# Reading an antibody interface on an Spx/MgsR protein

A helical lysine, contacted by three loops of the starting antibody Fv, marks this site on the Spx/MgsR family RNA polymerase-binding regulatory protein from Tissierellia bacterium. All structures and binding effects here are computed, not measured.

Target: MTRLFCIDRCTTCQAAKKDLKERGVAYDSIDLKTDPPTKEELTRWIKQHPRGIAAFFNTSGILYRELDMKTKRKELSEEELVELLSSEGMLVKRPILEYQGEVIVGYKKEMYEDFFDAK

Starting design: VH: QVQLVESGGGVVQPGRSLRLSCAASGFTVYDYNMHWVRQAPGKGLEWVAVMAGRSNYTDYVDSVKGRFTISRDNSKNTLYLQMNRLRAEDTAVYYCARLDLSQSRKPSSGGEPKEDVWGQGTTVTVSS VL: DIQMTQSPSSLSASVGDRVTITCRASQGIYDFLGWYQQKPGKAPKRLIYAADILQSGVPSRFSGSGSGTEFTLTISSVQPEDFVTYYCLQVNQLPFTFGGGTKVEIK

Here is the predicted structure of the unmutated complex.
């Protein structure tokens, strides 16, 4: 099962959708605002990602600044941070592609090329 | 006790291949992001490659893409770096590392150490 | 790729001096930067992570600061064992990149 986590009017999300269409990859589109990733999904994905939990924060986002996540990220436990990410979809970096049990966060054409060429 | 031990370095001619091994003890390699870092004689550190934990995701520095392959053998708890078409500029000490990327004072899992684990390094010399 | 420009490449100091080393990133890396110490013939050892968090077991004379593109490692009162080489490392995006290093030498 392939899932793409996005929000409306996200240019990097649109680029990811276009890339997947060109590859013929079917996917379910998931709205991060209404259906953020679960704690269980985030916990699993963090362990797989070479940058860990840091990869999953929308660090340039307004909510990140408003919640003072620069401070909280350093002082809270991973469990507490996963709780925040799972309850506040606008804190989550987008797009997130889950494909064959693996996850890619963000969009760059070269990153998608490398990922799919390994398949 | 957590430990990484590299082996497989040596002197080889340009264009030849070499496979480095990194044997781990005290933890399961499959569960962690594992890295190779190298240092040419008299030069600084250069990150070379990563293999993500619980995943087949890999990435490399541009200068080695298409020539080097990072892999692991879970039954031997060992990380590998296959180096093909070696060049003089690949001459370096190669370190295997488990890098901690938590970025937090307070880890959430009970078993994860807050420190990096590095091997002692293995030397690769590429000369004609 | 993110280039890390580390300065100075070397410096001389006496025991007890305050030493300052800087790294500049070619683009913003937030606070995803570490500082490493390397003794001759040894693997690197992490001193600081997340720009300003001191690694457990590292003496309090070491401190880090900065965010965005400019970062500083400070040794408040340099000790005999500190005359070694230091590197910054950005971990904001792959490929990860080190600064060129700073050798701290005894005057």
């Amino acid at each position: 099962m392939t899932r793409l986590f996005c929000i409306d009017r996200c240019t990097t999300c649109q680029a990811a959708k276009k890339d997947l269409k060109e590859r013929g990859v079917a996917y379910d589109s998931i709205d991060l605002k209404t259906d953020p990733p679960t704690k269980e999904e985030l916990t699993r994905w963090i362990k797989q990602h070479p940058r860990g939990i840091a990869a999953f924060f929308n660090t340039s986002g307004i909510l990140y600044r408003e919640l003072d996540m620069k401070t909280k990220r350093k002082e809270l436990s991973e469990e507490e941070l996963v709780e925040l990410l799972s309850s506040e979809g606008m804190l989550v970096k987008r797009p997130i592609l889950e494909y064959q049990g693996e996850v890619i966060v963000g969009y760059k054409k070269e990153m998608y090329e490398d990922f799919f060429d390994a398949k | 006790q957590v430990q990484l031990v590299e082996s497989g370095g040596g002197v080889v001619q340009p264009g030849r291949s070499l496979r480095l091994s990194c044997a781990a003890s005290g933890f399961t390699v499959y569960d962690y992001n594992m890295h190779w870092v190298r240092q040419a004689p008299g030069k600084g550190l250069e990150w070379v490659a990563v293999m993500a934990g619980r995943s087949n995701y890999t990435d490399y520095v541009d200068s080695v893409k298409g020539r080097f392959t990072i892999s692991r053998d879970n039954s031997k708890n060992t990380l590998y770096l296959q180096m093909n078409r070696l060049r003089a500029e690949d001459t370096a000490v190669y370190y295997c590392a488990r890098l901690d990327l938590s970025q937090s004072r307070k880890p959430s899992s009970g078993g994860e150490p807050k420190e990096d684990v590095w091997g002692q390094g293995t030397t690769v010399t590429v000369s004609s | 790729d993110i280039q890390m420009t580390q300065s100075p490449s070397s410096l001389s100091a006496s025991v007890g001096d305050r030493v300052t080393i800087t790294c500049r990133a070619s683009q913003g890396i937030y606070d995803f930067l570490g500082w490493y110490q390397q003794k001759p013939g040894k693997a690197p050892k992490r001193l600081i992570y997340a720009a300003d968090i001191l690694q457990s077991g590292v003496p309090s004379r070491f401190s880090g600061s900065g965010s965005g593109t400019e970062f500083t490692l400070t040794i408040s009162s340099v000790q005999p064992e500190d005359f070694v080489t230091y590197y910054c490392l950005q971990v904001n995006q792959l490929p990860f990149t080190f600064g060129g290093g700073t050798k701290v030498e005894i005057k």

That lysine is K74. Binder residues are labelled VH or VL and numbered sequentially along each chain; unlabelled residues are the target's.

## Variant 1

Problem: Does VL D31->E with VL F32->I weaken the predicted interaction?

Solution: No, it is essentially unaffected. The longer VL E31 still pairs with K74 and trades an R73 salt bridge for one with K70, while VL I32 largely gives up packing against A54 and R73. The starting design remains the running best.

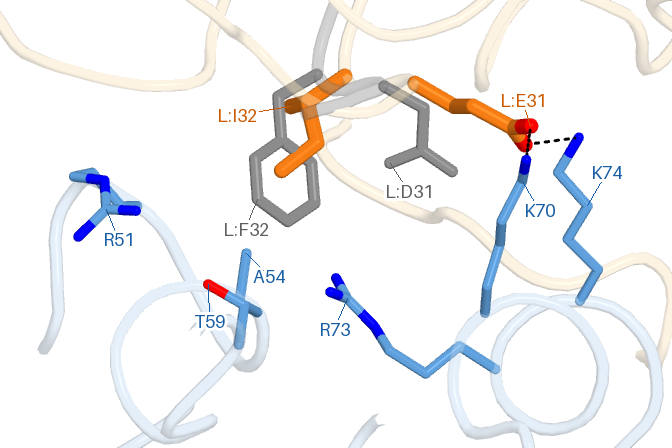
VL D31->E and VL F32->I (old gray, new orange) with target R51, A54, T59, K70, R73 and K74 (blue). Only one of the repeated predictions is pictured each time, with dashes for its possible hydrogen bonds; only those that persist from model to model count as bonds in the text.

## Variant 2

Problem: Categorise VH Q103->Y, VH S108->K, VL F32->Q and VL A50->Q together: affinity-enhancing, affinity-reducing or affinity-neutral?

Solution: Strongly affinity-reducing, by prediction. Previously, the backbones of VH Q103 and VL A50 hydrogen-bond to R73 and K74, respectively. Larger side chains might crowd this patch, but no reliable pose emerges to show it.

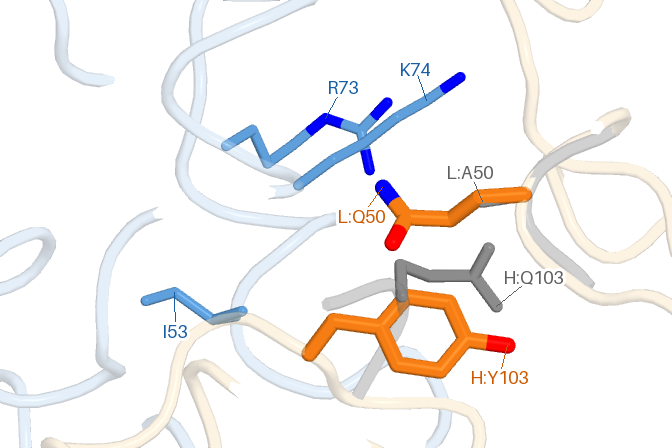
VH Q103->Y and VL A50->Q on the earlier pose, with target I53, R73 and K74.

## Variant 3

Problem: Up, down or flat: binding after VH D59->L, VH L101->H, VH S104->D and VH S108->R?

Solution: Sharply down in the model. The original VH S104 lies against K74 and hydrogen-bonds to its backbone. Aspartate lacks serine's donor hydroxyl, which may matter, but an uncertain pose leaves the four mutations inseparable.

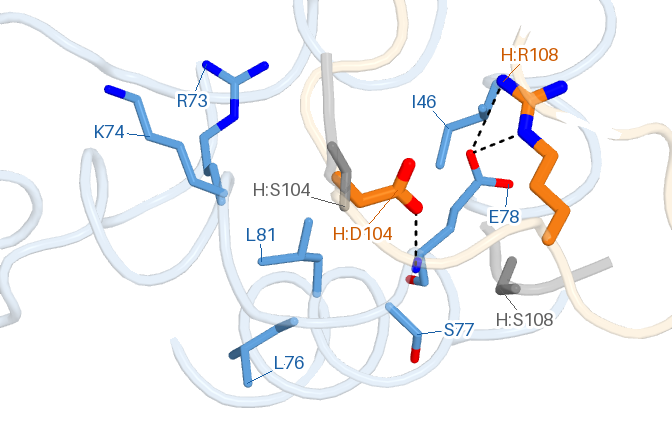
VH S104->D and VH S108->R with target K74, L76, S77 and E78.

## Variant 4

Problem: Is the variant with VH S102->R, VH S104->Q, VH S108->D and VL D31->N going to bind worse?

Solution: Yes, it is predicted to bind far worse. It replaces the serine beside K74 and removes the VL charge that pairs with R73 and K74. Either could contribute; the new contacts cannot be placed reliably.

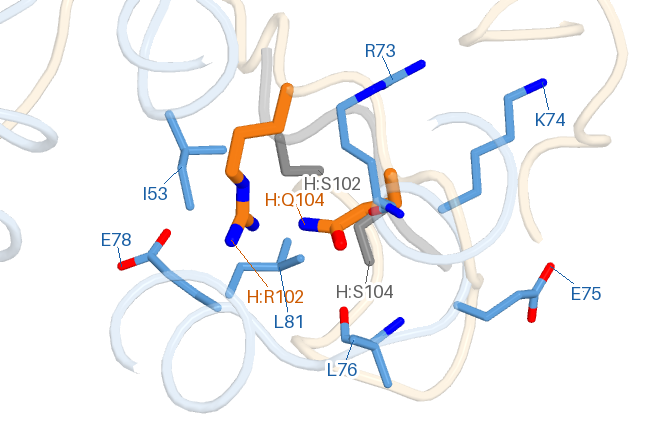
VH S104->Q and VH S102->R on the earlier pose, with target I53, R73, K74 and L76.

## Variant 5

Problem: Might VH R54->Q with VH S108->D be expected to give poorer binding?

Solution: No; it should bind better, and becomes the running best. VH position 54 only grazes the target either way. In CDR-H3, VH D108 turns a glancing contact into packing against E78 and E79, plus a hydrogen bond to the E78 backbone. These gains may outweigh repulsion between the acids.

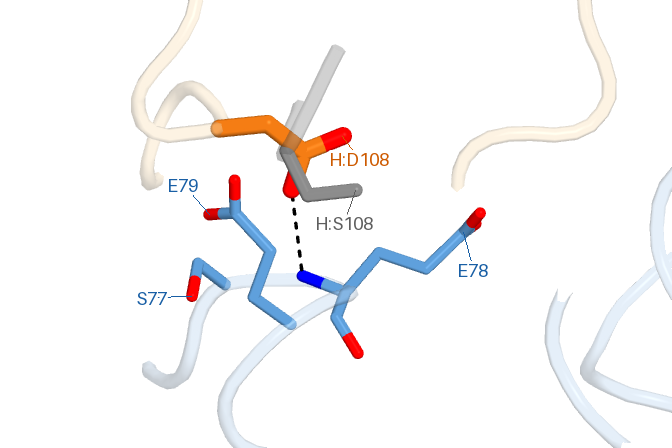
VH S108->D with target S77, E78 and E79.

## Variant 6

Problem: Quick check on VH Q54->L, VH S104->K, VH D108->E and VL I53->R: gain, loss or wash?

Solution: A large predicted loss. VH S104 and VL I53 both touch K74 in the running best, so positive replacements might repel it. Without a dependable pose, that remains conjecture.

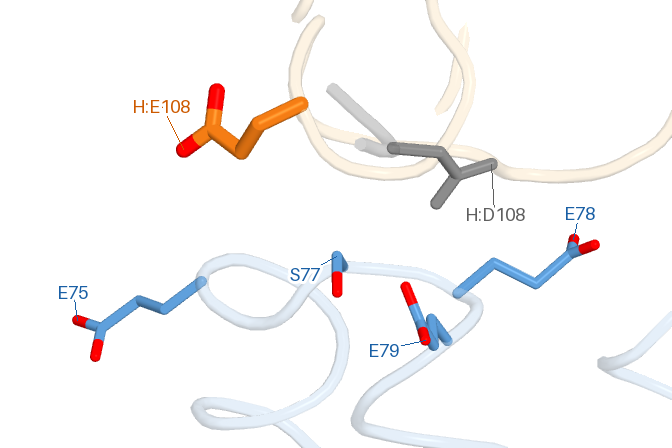
VH D108->E with target E75, S77, E78 and E79.

## Variant 7

Problem: Does VL Y30->L with VL F32->D weaken the interaction?

Solution: No, the modelled interaction tightens greatly, and both mutations carry forward. In CDR-L1, VL L30 still rests on T59, without tyrosine's hydrogen bond. VL D32 abandons the packing against A54 and R73 and finds no lasting partner. An acid may suit this basic region, but the contacts do not explain the gain.

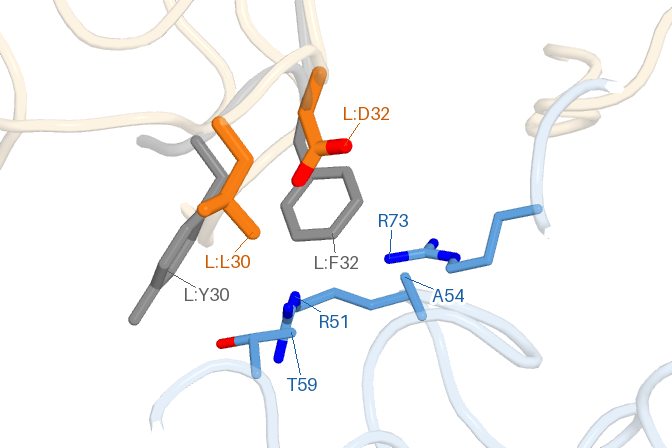
VL Y30->L and VL F32->D with target R51, A54, T59 and R73.

## Variant 8

Problem: Is VH P107->L with VH S109->I affinity-enhancing, affinity-reducing or affinity-neutral?

Solution: Affinity-reducing, as computed. VH L107 gains packing against S77, but VH I109 loses serine's hydrogen bond to E79. The binder shifts, breaking backbone bonds at P50 (from VH N33) and K74 (from VH S104), which new contacts elsewhere apparently fail to offset.

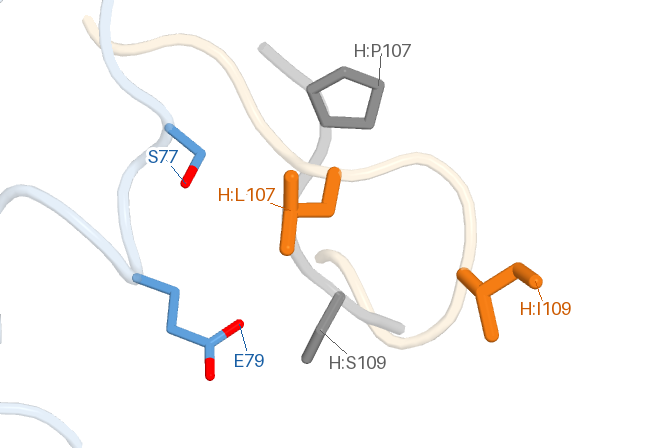
VH S109->I and VH P107->L, with the old binder overlaid on the new pose, beside target S77 and E79.

## Variant 9

Problem: Up, down or flat: binding after VH N33->Y and VH Q54->S?

Solution: Predicted binding is far down. In CDR-H1, VH Y33 packs more widely and bonds to the I46 backbone, but forfeits asparagine's bonds to the H49 and P50 backbone. VH S54 loses packing against K47. Precise polar fit may matter more here than bulk.

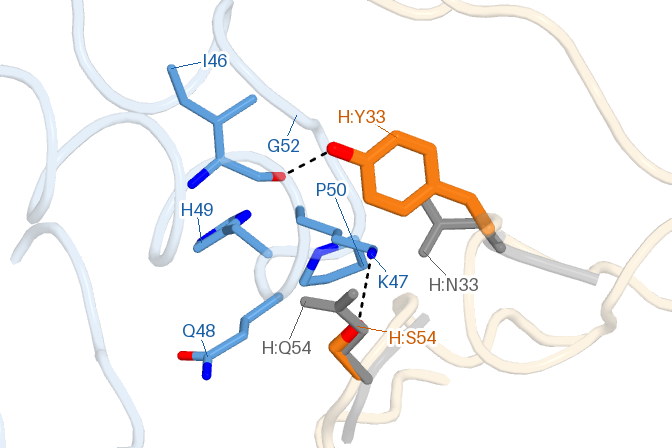
VH N33->Y and VH Q54->S with target I46, K47, H49 and P50.

## Variant 10

Problem: Is the variant with VH G53->Y and VH S55->T going to bind worse?

Solution: Yes, much worse in the model. In CDR-H2, VH Y53 adds packing against K47 and Q48, while VH T55 keeps Q48 and reaches E102. However, the pose moves and VH N33 loses P50, suggesting that the extra bulk displaces the binder.

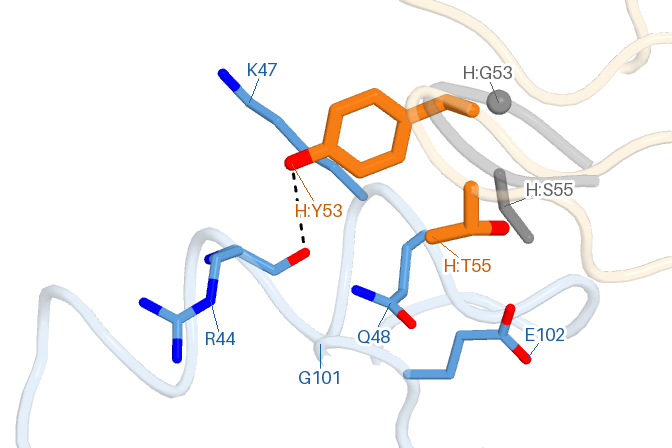
VH G53->Y and VH S55->T with target K47, Q48 and E102.

## Variant 11

Problem: Might VH Q54->R with VH K106->E give poorer binding?

Solution: Yes, far poorer binding is expected. In the running best, VH Q54 lies against K47 and VH K106 forms a salt bridge with E80. Reversing that charge plausibly brings repulsion, though no trustworthy pose is available and the restored arginine may contribute.

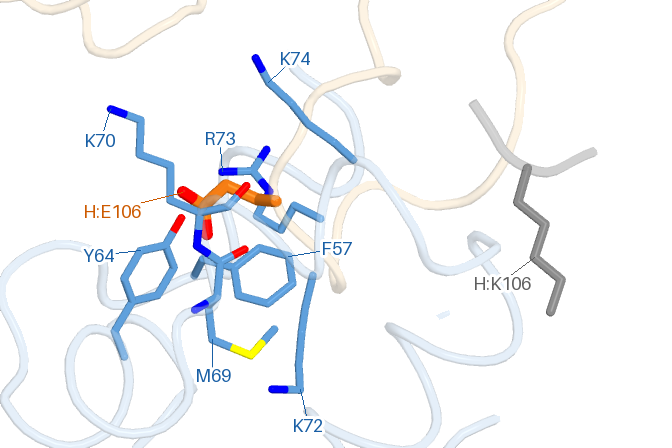
VH K106->E on the earlier pose, with target Y64, K70, R73 and K74.

## Variant 12

Problem: Quick check on VH Y57->F, VH D100->S, VH Q103->W and VH G110->S: gain, loss or wash?

Solution: A predicted gain, and the new running best. Where glutamine only brushes the target, VH W103 lies against K70, R73 and K74. Its broad ring suits long cationic side chains, making it a plausible, though unisolated, contributor. VH F57 retains P50, and neither new serine makes steady contact. Nearby, VH S104 releases K74 but still bonds to L76.

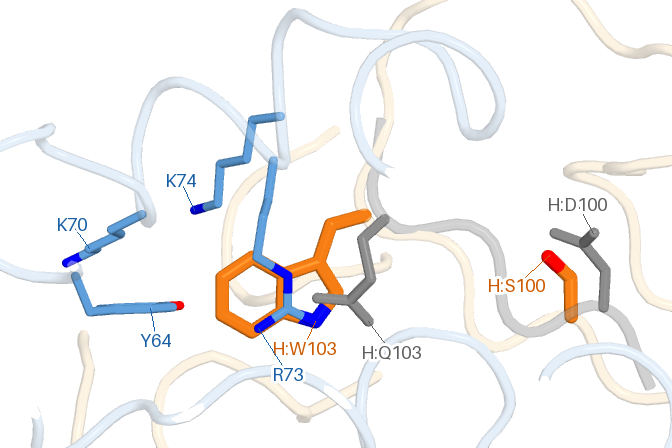
VH Q103->W and VH D100->S with target Y64, K70, R73 and K74.

## Variant 13

Problem: Does VH L101->M with VL I53->F weaken the interaction?

Solution: Yes, the computed interaction weakens greatly. VH M101 keeps R51 and adds G52, and VL F53 still touches K74. Yet VH N33 and VH A52 lose their hold on P50, so the cost may be indirect.

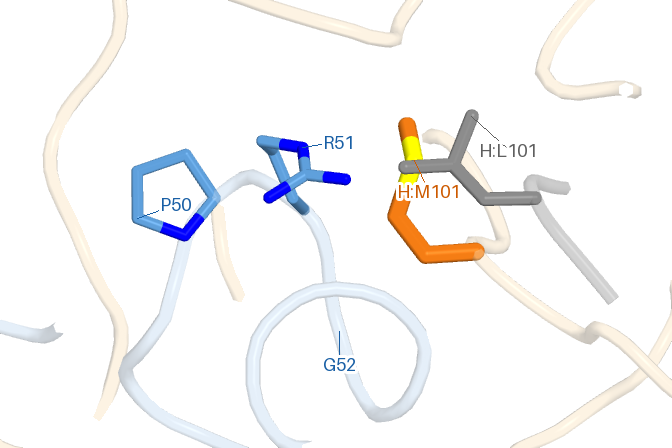
VH L101->M with target P50, R51 and G52.

## Variant 14

Problem: Is VH R105->N with VL D31->E affinity-enhancing, affinity-reducing or affinity-neutral?

Solution: Strongly affinity-reducing, by prediction. VH N105 loses the backbone-to-backbone bond with K74, while VL E31 keeps K70 but swaps its K74 salt bridge for R73. Loosening K74 from both chains may explain the drop; in variant 1, the same glutamate retains K74.

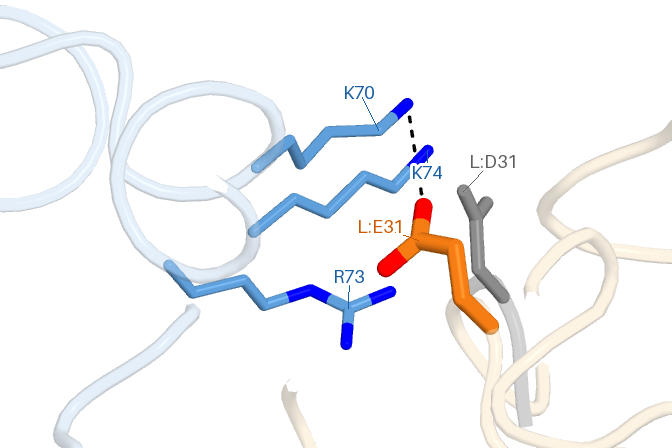
VL D31->E with target K70, R73 and K74.

## What this target wants

The overall best is variant 12, which inherits the mutations of variants 5 and 7 and is predicted to bind far better than the start.

Final design: VH: QVQLVESGGGVVQPGRSLRLSCAASGFTVYDYNMHWVRQAPGKGLEWVAVMAGQSNFTDYVDSVKGRFTISRDNSKNTLYLQMNRLRAEDTAVYYCARLSLSWSRKPDSSGEPKEDVWGQGTTVTVSS VL: DIQMTQSPSSLSASVGDRVTITCRASQGILDDLGWYQQKPGKAPKRLIYAADILQSGVPSRFSGSGSGTEFTLTISSVQPEDFVTYYCLQVNQLPFTFGGGTKVEIK

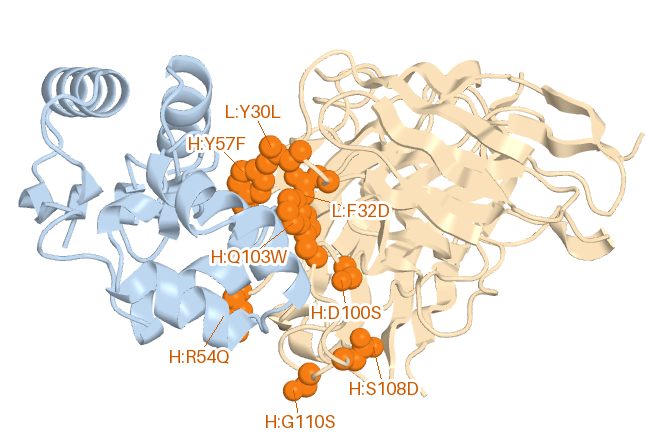
The final complex, with the target pale blue, the binder pale orange and side chains changed from the start as orange spheres.

Around the basic K70, R73 and K74 patch, the predictions favor tryptophan at VH 103, aspartates at VL 31 and VL 52, and the backbone bond from VH R105. They also favor VL L30 paired with VL D32. Just beyond that patch, the preferred design keeps small, polar VH S104 at L76 and positive VH K106 opposite E80.

At the P50 loop, the predictions favor backbone hydrogen bonds from VH N33, surrounded by nonpolar packing from VH A52, VH F57, VH L101 and VL L94.

They disfavor variants that add bulk at VH 33, VH 53 or VL 53, replace VH S104, reverse the charge of VH K106, or detach VH N33 from P50. Because every variant combines mutations, each single-position preference remains an inference.